Interviewer: The binder covers a mostly helical surface of phosphoribosyl-ATP pyrophosphatase from Candidatus Portiera aleyrodidarum, where hydrophobic and charged side chains lie beside a loop.

The target sequence is: MDKVLDKLFLILQNRKHSDHKKSYVSSLYKKGIKQILKKINEETNELIIAIKNFKENKYKDKFLRYEIIKETADLWFHTLICISFLDILHTEIVEELSKRLNISGFEEKNNRISF

The starting 73-residue minibinder is: MSEKEIQEYEAFIERLLDILAKYDPEGAADFRGLFEVAKQDPGTLPFLAAVLRNVKDESMKFAAEESGEAPNN

Co-folded model of the target and the binder:
């Protein structure tokens, strides 16, 4: 997962400087933070709807379950675009989550040992 | 994941990349590179499939808007 996320983030970062007429992601960077936030809000609402539909189906319909996976991925994708726009690295997010699980201290110790 | 599930995800991703190439050929090339990384860690294939499906769908919408089909009627 870490190599996949690293390469995905690199792809998204490179679109900041690409031909904005040729791709959705490049066009979002040109439109700027207001449009990126609008997309995050839209994908959040779609995720909420997908979860409510799955709940109303009593958590049984596999198509409704897949809609949640799809809308979650859409939201994550646009949050990665947003942090890239703000020059925040995805690794800073992972490090924050690791701190909350008490993992970052263990990883820092192991990294020093690996030197 | 079974070998059958891996092959099914790989086939699905190949189709998504072929479609994406019609609308964003540079993006399709980038995501083919990501696909090669994901093959080395097959548990990531469902994540890539979901991302790529979204990228394909948004690229198709973007291309439709670029066609200049403004609703004046």
């Amino acid at each position: 997962m870490d190599k996949v996320l690293d390469k995905l983030f690199l792809i998204l970062q490179n679109r900041k400087h690409s031909d904005h007429k040729k791709s959705y992601v490049s066009s979002l960077y040109k439109k700027g933070i207001k449009q990126i936030l609008k997309k995050i809000n839209e994908e959040t609402n779609e995720l909420i709807i997908a979860i409510k539909n799955f709940k109303e189906n009593k958590y049984k319909d596999k198509f409704l379950r897949y809609e949640i996976i799809k809308e979650t991925a859409d939201l994550w994708f646009h949050t990665l675009i947003c942090i890239s726009f703000l020059d925040i690295l995805h690794t800073e997010i992972v490090e924050e989550l690791s701190k909350r699980l008490n993992i970052s201290g263990f990883e820092e110790k192991n990294n020093r040992i690996s030197f | 994941m079974s070998e059958k599930e891996i092959q099914e995800y790989e086939a699905f991703i190949e189709r998504l990349l072929d479609i994406l190439a019609k609308y964003d050929p540079e993006g399709a090339a980038d995501f083919r590179g990501l696909f090669e990384v994901a093959k080395q860690d097959p548990g990531t294939l469902p994540f890539l499939a979901a991302v790529l499906r979204n990228v394909k769908d948004e690229s198709m919408k973007f291309a439709a808007e670029e066609s200049g089909e403004a609703p004046n009627n």

How much is known about their interaction?

Designer: The structures and the effects on binding are all computed, and none has been tested experimentally. Each round changes the best binder so far, the parent, and is compared with it.

Interviewer: With glutamate in place of Asp30 and arginine in place of Val51, is the binder expected to keep, gain or lose binding?

Designer: Likely to lose a great deal. In the parent, Asp30 forms a salt bridge with target Arg15, and Val51 rests against target Leu8 and Phe77. The variant has no reliable modelled placement. A charge in that hydrophobic patch is a plausible cause, but neither change is isolated.

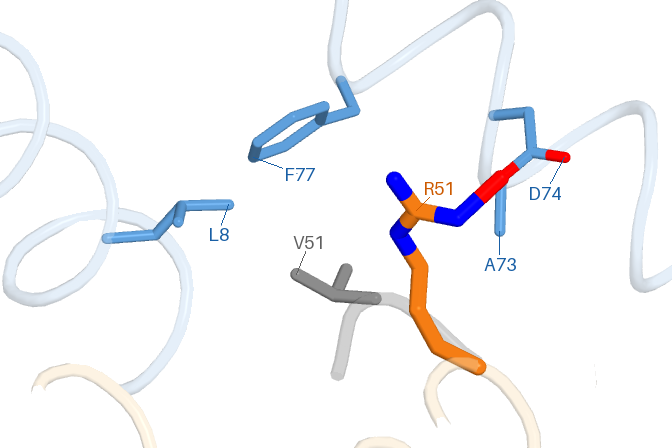
Arginine in place of Val51 near target Leu8 and Phe77, with the old side chain gray, the new one orange and target residues blue. Throughout, dashed lines are the polar contacts of just the one model drawn; some don't hold up in repeat predictions, and the text doesn't count them.

Interviewer: Would valine in place of Ala38 and tyrosine in place of Phe47 strengthen the grip?

Designer: No, the predicted grip is far weaker. Ala38 only grazes target Val4, whereas Phe47 nestles among target Met1, Val4, Leu8 and Trp76. No convincing complex emerges, perhaps because burying a hydroxyl is costly or the valine crowds its neighbours.

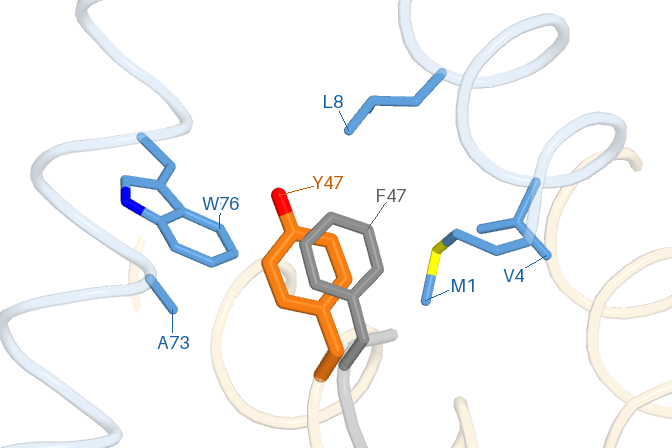
Tyrosine in place of Phe47, with target Met1, Val4, Leu8 and Trp76.

Interviewer: With arginine in place of Glu26, serine in place of Leu34 and valine in place of Phe62, does the binder hold on differently?

Designer: Yes, it is predicted to lose hold badly. Leu34 in helix 2 covers target Val4, Lys7, Leu8 and Ile11, Phe62 lies against the target's loop and Tyr24, and Glu26 skims target Arg15. Shrinking two hydrophobic side chains may explain why the variant's placement is uncertain.

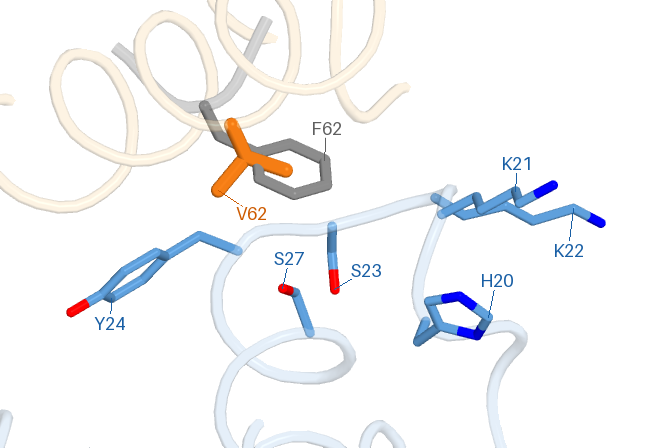
Valine in place of Phe62, with target Lys21, Ser23, Tyr24 and Ser27.

Interviewer: How would you describe the impact of tyrosine in place of Glu26?

Designer: Negative, by prediction. Either side chain hardly reaches target Arg15, and binder Val37 loses contact with target Lys7. Removing a negative charge near the arginine may cost some attraction.

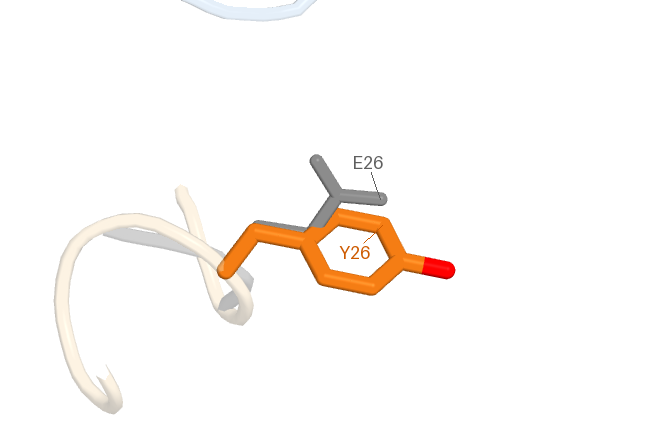
Tyrosine in place of Glu26, with no target residue close enough to draw.

Interviewer: Should tyrosine in place of both Asp41 and Glu58, plus methionine in place of Ser59, keep, gain or lose binding?

Designer: A large loss is expected. Tyr41 trades a hydrogen bond to the target's Met1 backbone for one to its Lys3. Tyr58 replaces a salt bridge to target Lys39 with hydrogen bonds to target Lys39, Glu43 and Asp74, while Met59 settles against target Ser23 and Tyr24. These additions may not repay the losses, which include binder Asp30's salt bridge.

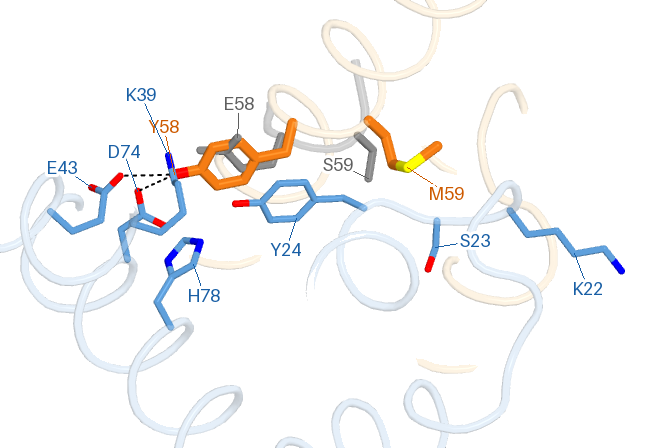
Tyrosine in place of Glu58 and methionine in place of Ser59, with target Ser23, Tyr24, Lys39, Glu43 and Asp74.

Interviewer: Would methionine in place of Phe31, valine in place of Thr44 and glycine in place of Glu58 tighten the grip?

Designer: No, modelled binding weakens sharply, leaving no trustworthy arrangement. In the parent, Phe31 contacts target Leu8 and Ile11, and Thr44 contacts target Met1 and Val4. Glycine removes Glu58's salt bridge and could loosen helix 3, though any of the three may contribute.

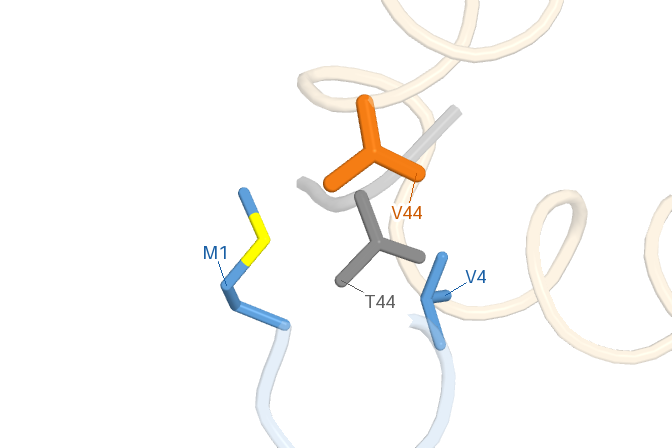
Valine in place of Thr44, with target Met1 and Val4.

Interviewer: Does glutamate in place of Asp24 alter the hold?

Designer: Not really; the prediction is about the same. This loop residue keeps its salt bridge to target Arg15 and adds contacts with the target's Ser23 and Tyr24 backbone. They bring no evident benefit, so the parent stays.

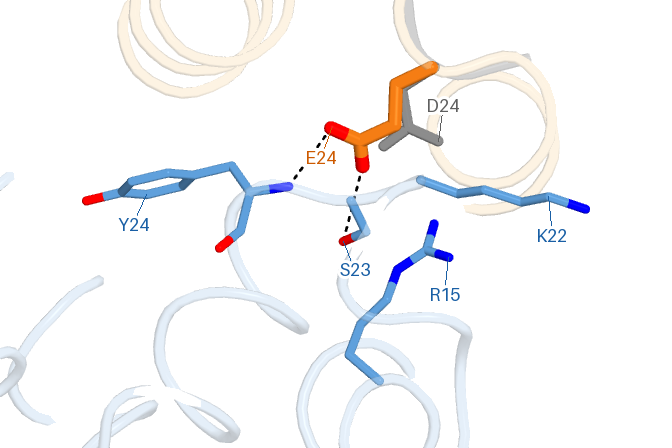
Glutamate in place of Asp24, with target Arg15, Ser23 and Tyr24.

Interviewer: What is the impact of aspartate in place of Glu14?

Designer: Negligible, as modelled, and it is not kept. Neither residue at this helix 1 position steadily touches the target. Binder Asp30's salt bridge disappears, suggesting that this bridge alone is not decisive.

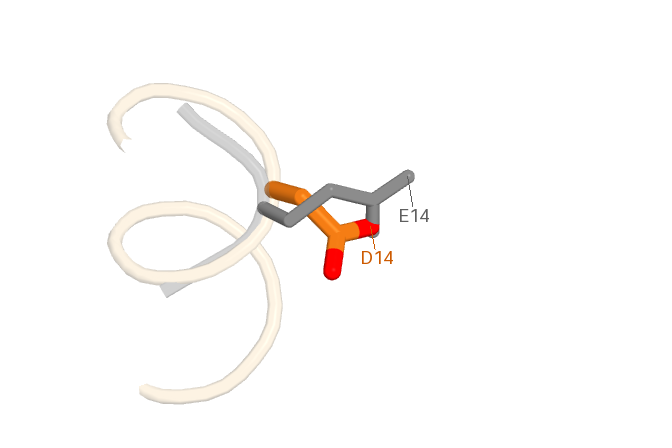
Aspartate in place of Glu14, with no target residue near enough to show.

Interviewer: Is binding kept, gained or lost with tyrosine in place of Phe47, isoleucine in place of Glu58 and leucine in place of Phe62?

Designer: The predicted loss is large, with no dependable complex. The changes add a hydroxyl near target Trp76, remove the charge paired with target Lys39 and take a ring away from target Tyr24. Tyr47 again accompanies a loss, but again in company.

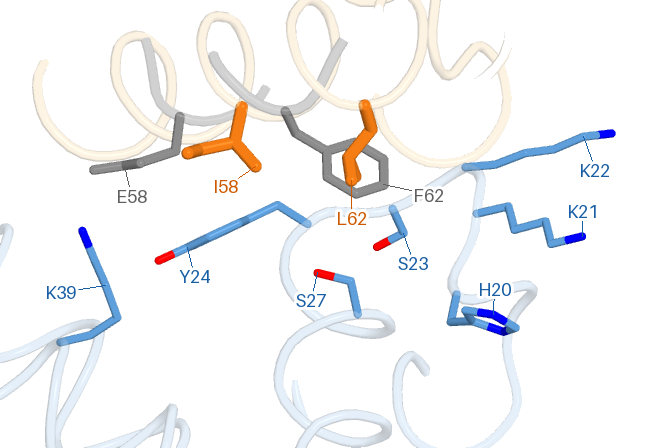
Leucine in place of Phe62 and isoleucine in place of Glu58, with target Lys21, Tyr24 and Lys39.

Interviewer: Would lysine in place of Phe12, aspartate in place of Glu26 and histidine in place of Phe62 strengthen binding?

Designer: Yes, predicted binding improves, and this becomes the parent. His62 still lies against target Tyr24 and adds hydrogen bonds to the backbone of target His20 and Lys21. Lys12 now brushes target Tyr66, and Asp26 remains at the edge of target Arg15. A polar ring plausibly suits the loop, although the three changes cannot be separated.

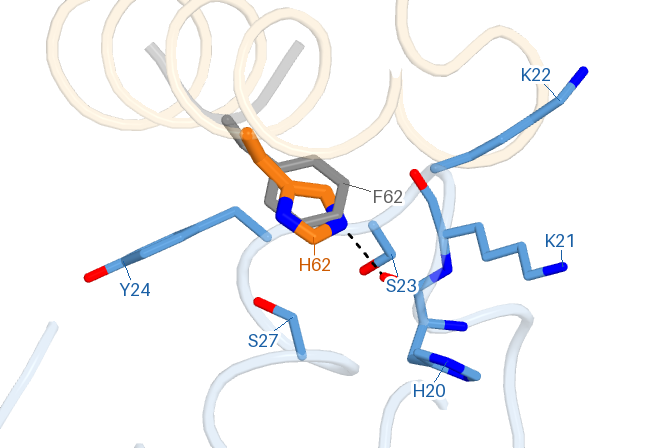
Histidine in place of Phe62, with target His20, Lys21, Lys22 and Tyr24.

Interviewer: With aspartate in place of Arg53, is the hold any different?

Designer: Yes, it is predicted to hold on better, and the change carries forward. Arg53 scarcely meets target Lys70, whereas Asp53 forms a salt bridge with it, and binder Ala50 also comes against that lysine. Reversing the charge probably turns repulsion into attraction.

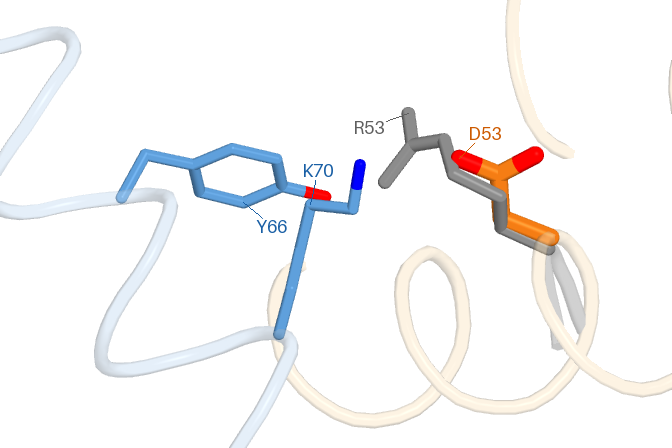
Aspartate in place of Arg53, with target Tyr66 and Lys70.

Interviewer: How would you rate glutamate in place of Asp24, proline in place of Gly33 and alanine in place of Val51?

Designer: Strongly negative, by prediction. Position 24 loses its bridge to target Arg15, Pro33 gains packing against target Lys7, and Ala51 no longer reaches target Phe77. Binder Phe47 also loses target Met1 and Val4. Since Glu24 alone is neutral in an earlier parent, I suspect proline straining helix 2 or alanine leaving a gap.

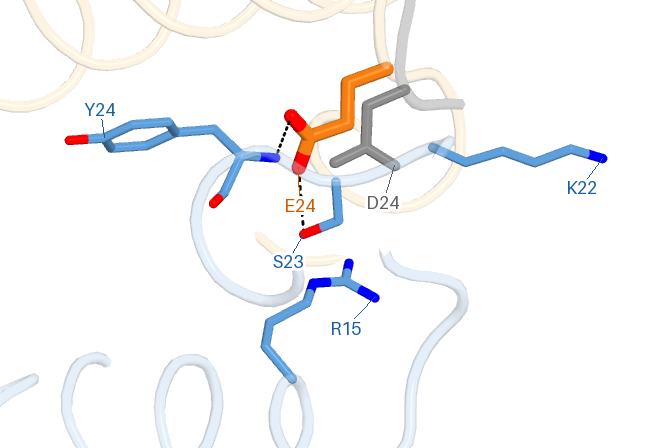
Glutamate in place of Asp24, with target Arg15, Lys22, Ser23 and Tyr24.

Interviewer: Should leucine in place of Gly27 and glycine in place of Ala50 keep, gain or lose binding?

Designer: A gain is expected, and both carry forward. Leu27 lies against target Arg15, which glycine hardly reaches, although binder Asp24 loses its bridge there. Gly50 gives up packing against target Lys70, while binder Lys12 and Pro46 engage target Tyr66 and Ile69. Leucine may fill a space while glycine permits a closer approach, but their contributions are unresolved.

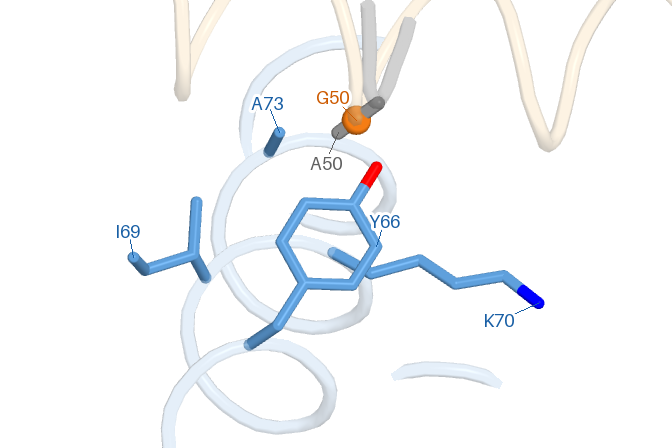
Glycine in place of Ala50, with target Tyr66, Ile69, Lys70 and Ala73.

Interviewer: Would tryptophan in place of Gly33 and methionine in place of Ser59 improve the grip?

Designer: No, the computed grip is much weaker. Trp33 adds packing against target Lys7, and Met59, like serine, just grazes target Tyr24. Binder Asp24 and His62 lose packing against target Ser23, and His62 loses its bond to target His20, so disturbance at the loop may be responsible.

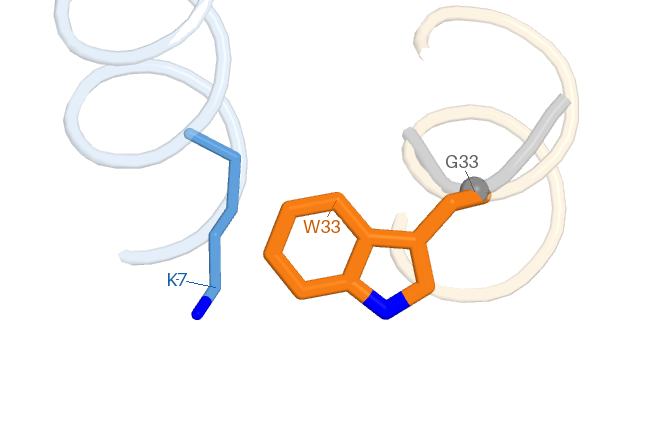
Tryptophan in place of Gly33, with target Lys7.

Interviewer: Does isoleucine in place of Asn54 make a difference to the hold?

Designer: Yes, the modelled hold weakens. Both residues touch target Asp74, but only asparagine hydrogen-bonds to the backbone of target Lys70. Binder Phe47 also loses target Met1. This spot appears to prefer a polar side chain.

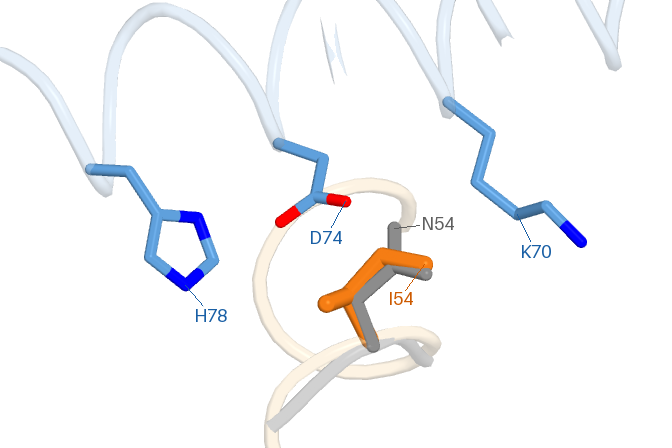
Isoleucine in place of Asn54, with target Lys70, Asp74 and His78.

Interviewer: What is the impact of glycine in place of both Ala38 and Ala49, with proline in place of Gly50?

Designer: Very negative, the predictions say. Position 38 still skims target Val4, and position 49 loses its faint touch on target Tyr66. Pro50 presses against target Tyr66 and Lys70, but binder Tyr9, Lys12 and Pro46 lose their packing. Proline may wedge the surfaces apart, and all three changes could destabilize helices.

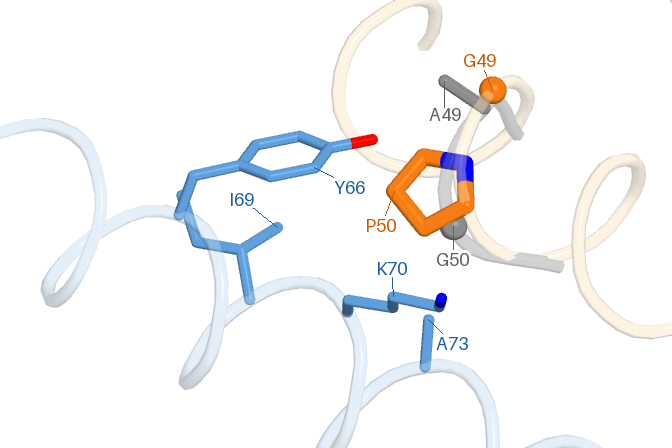
Proline in place of Gly50 and glycine in place of Ala49, with target Tyr66, Ile69 and Lys70.

Interviewer: Is glutamine in place of Gly33 expected to keep, gain or lose binding?

Designer: Expected to keep it, so the parent stays. Gln33 turns a marginal contact with target Lys7 into a hydrogen bond, while binder Val37 loses its packing there. The two effects may cancel.

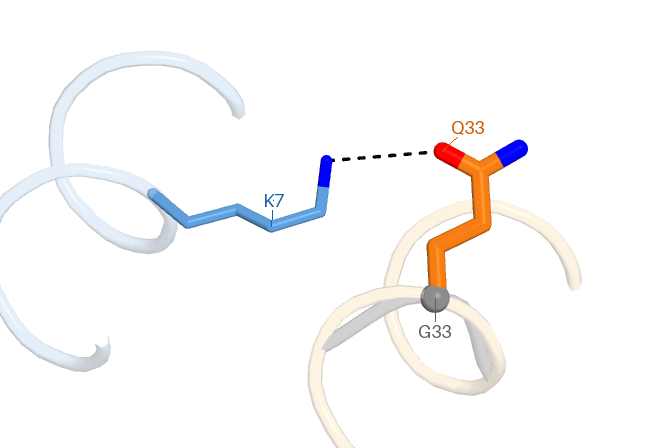
Glutamine in place of Gly33, with target Lys7.

Interviewer: Would tyrosine in place of Ser59 strengthen the grip?

Designer: No, predicted binding falls steeply. Serine hardly meets target Tyr24, while tyrosine packs and hydrogen-bonds with target Ser23 and Tyr24. However, binder Asp24 loses target Ser23, and His62 loses its bond to target His20. The ring seems to displace useful loop contacts, a cost that salt bridges gained elsewhere do not offset.

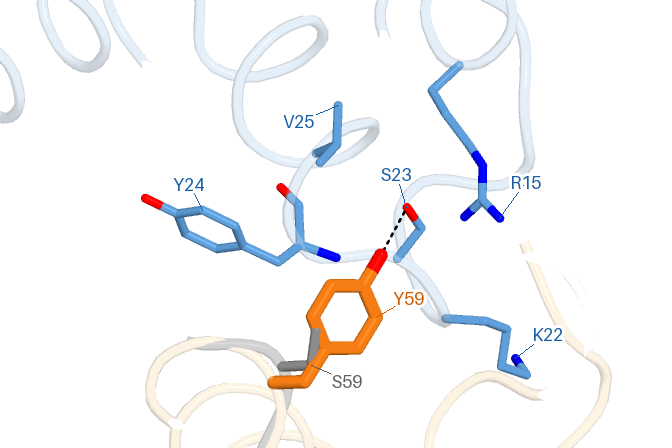
Tyrosine in place of Ser59, with target Arg15, Ser23 and Tyr24.

Interviewer: Which design comes out best overall?

Designer: The one with lysine in place of Phe12, aspartate in place of both Glu26 and Arg53, leucine in place of Gly27, glycine in place of Ala50 and histidine in place of Phe62. It is predicted to be far better than the start, with a confidently modelled interface.

Its sequence is: MSEKEIQEYEAKIERLLDILAKYDPDLAADFRGLFEVAKQDPGTLPFLAGVLDNVKDESMKHAAEESGEAPNN

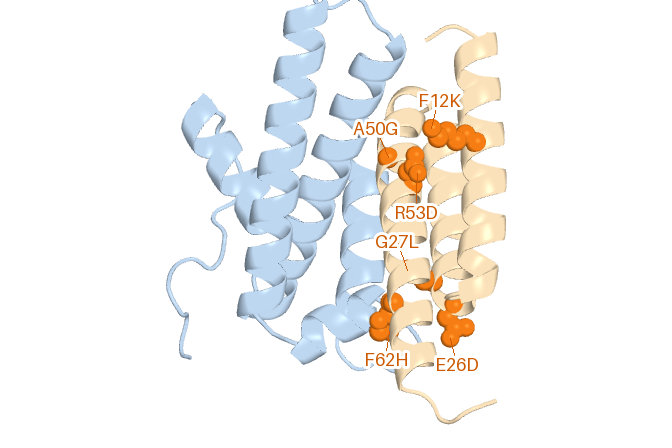
The whole final complex, with the target pale blue, the binder pale orange and side chains that differ from the start as orange spheres.

Interviewer: What does this target want from a binder?

Designer: The predictions favor a hydrophobic centre, with binder Phe31, Leu34, Val37, Phe47, Val51 and Val55 covering the patch around target Val4, Leu8, Ile11, Trp76 and Phe77. Beside it, single changes support aspartate at binder position 53, near target Lys70, and a hydrogen-bonding asparagine at 54. An acid also looks preferable at 26. Grouped changes suggest, less firmly, leucine at 27, glycine at 50, glutamate at 58 facing target Lys39, and histidine at 62 against the target's loop.

They disfavor bulk at binder position 59 and, on grouped evidence, prolines at 33 or 50 and smaller or more polar residues in the hydrophobic centre. Extra contacts do not reliably improve predicted binding, especially when they displace existing ones.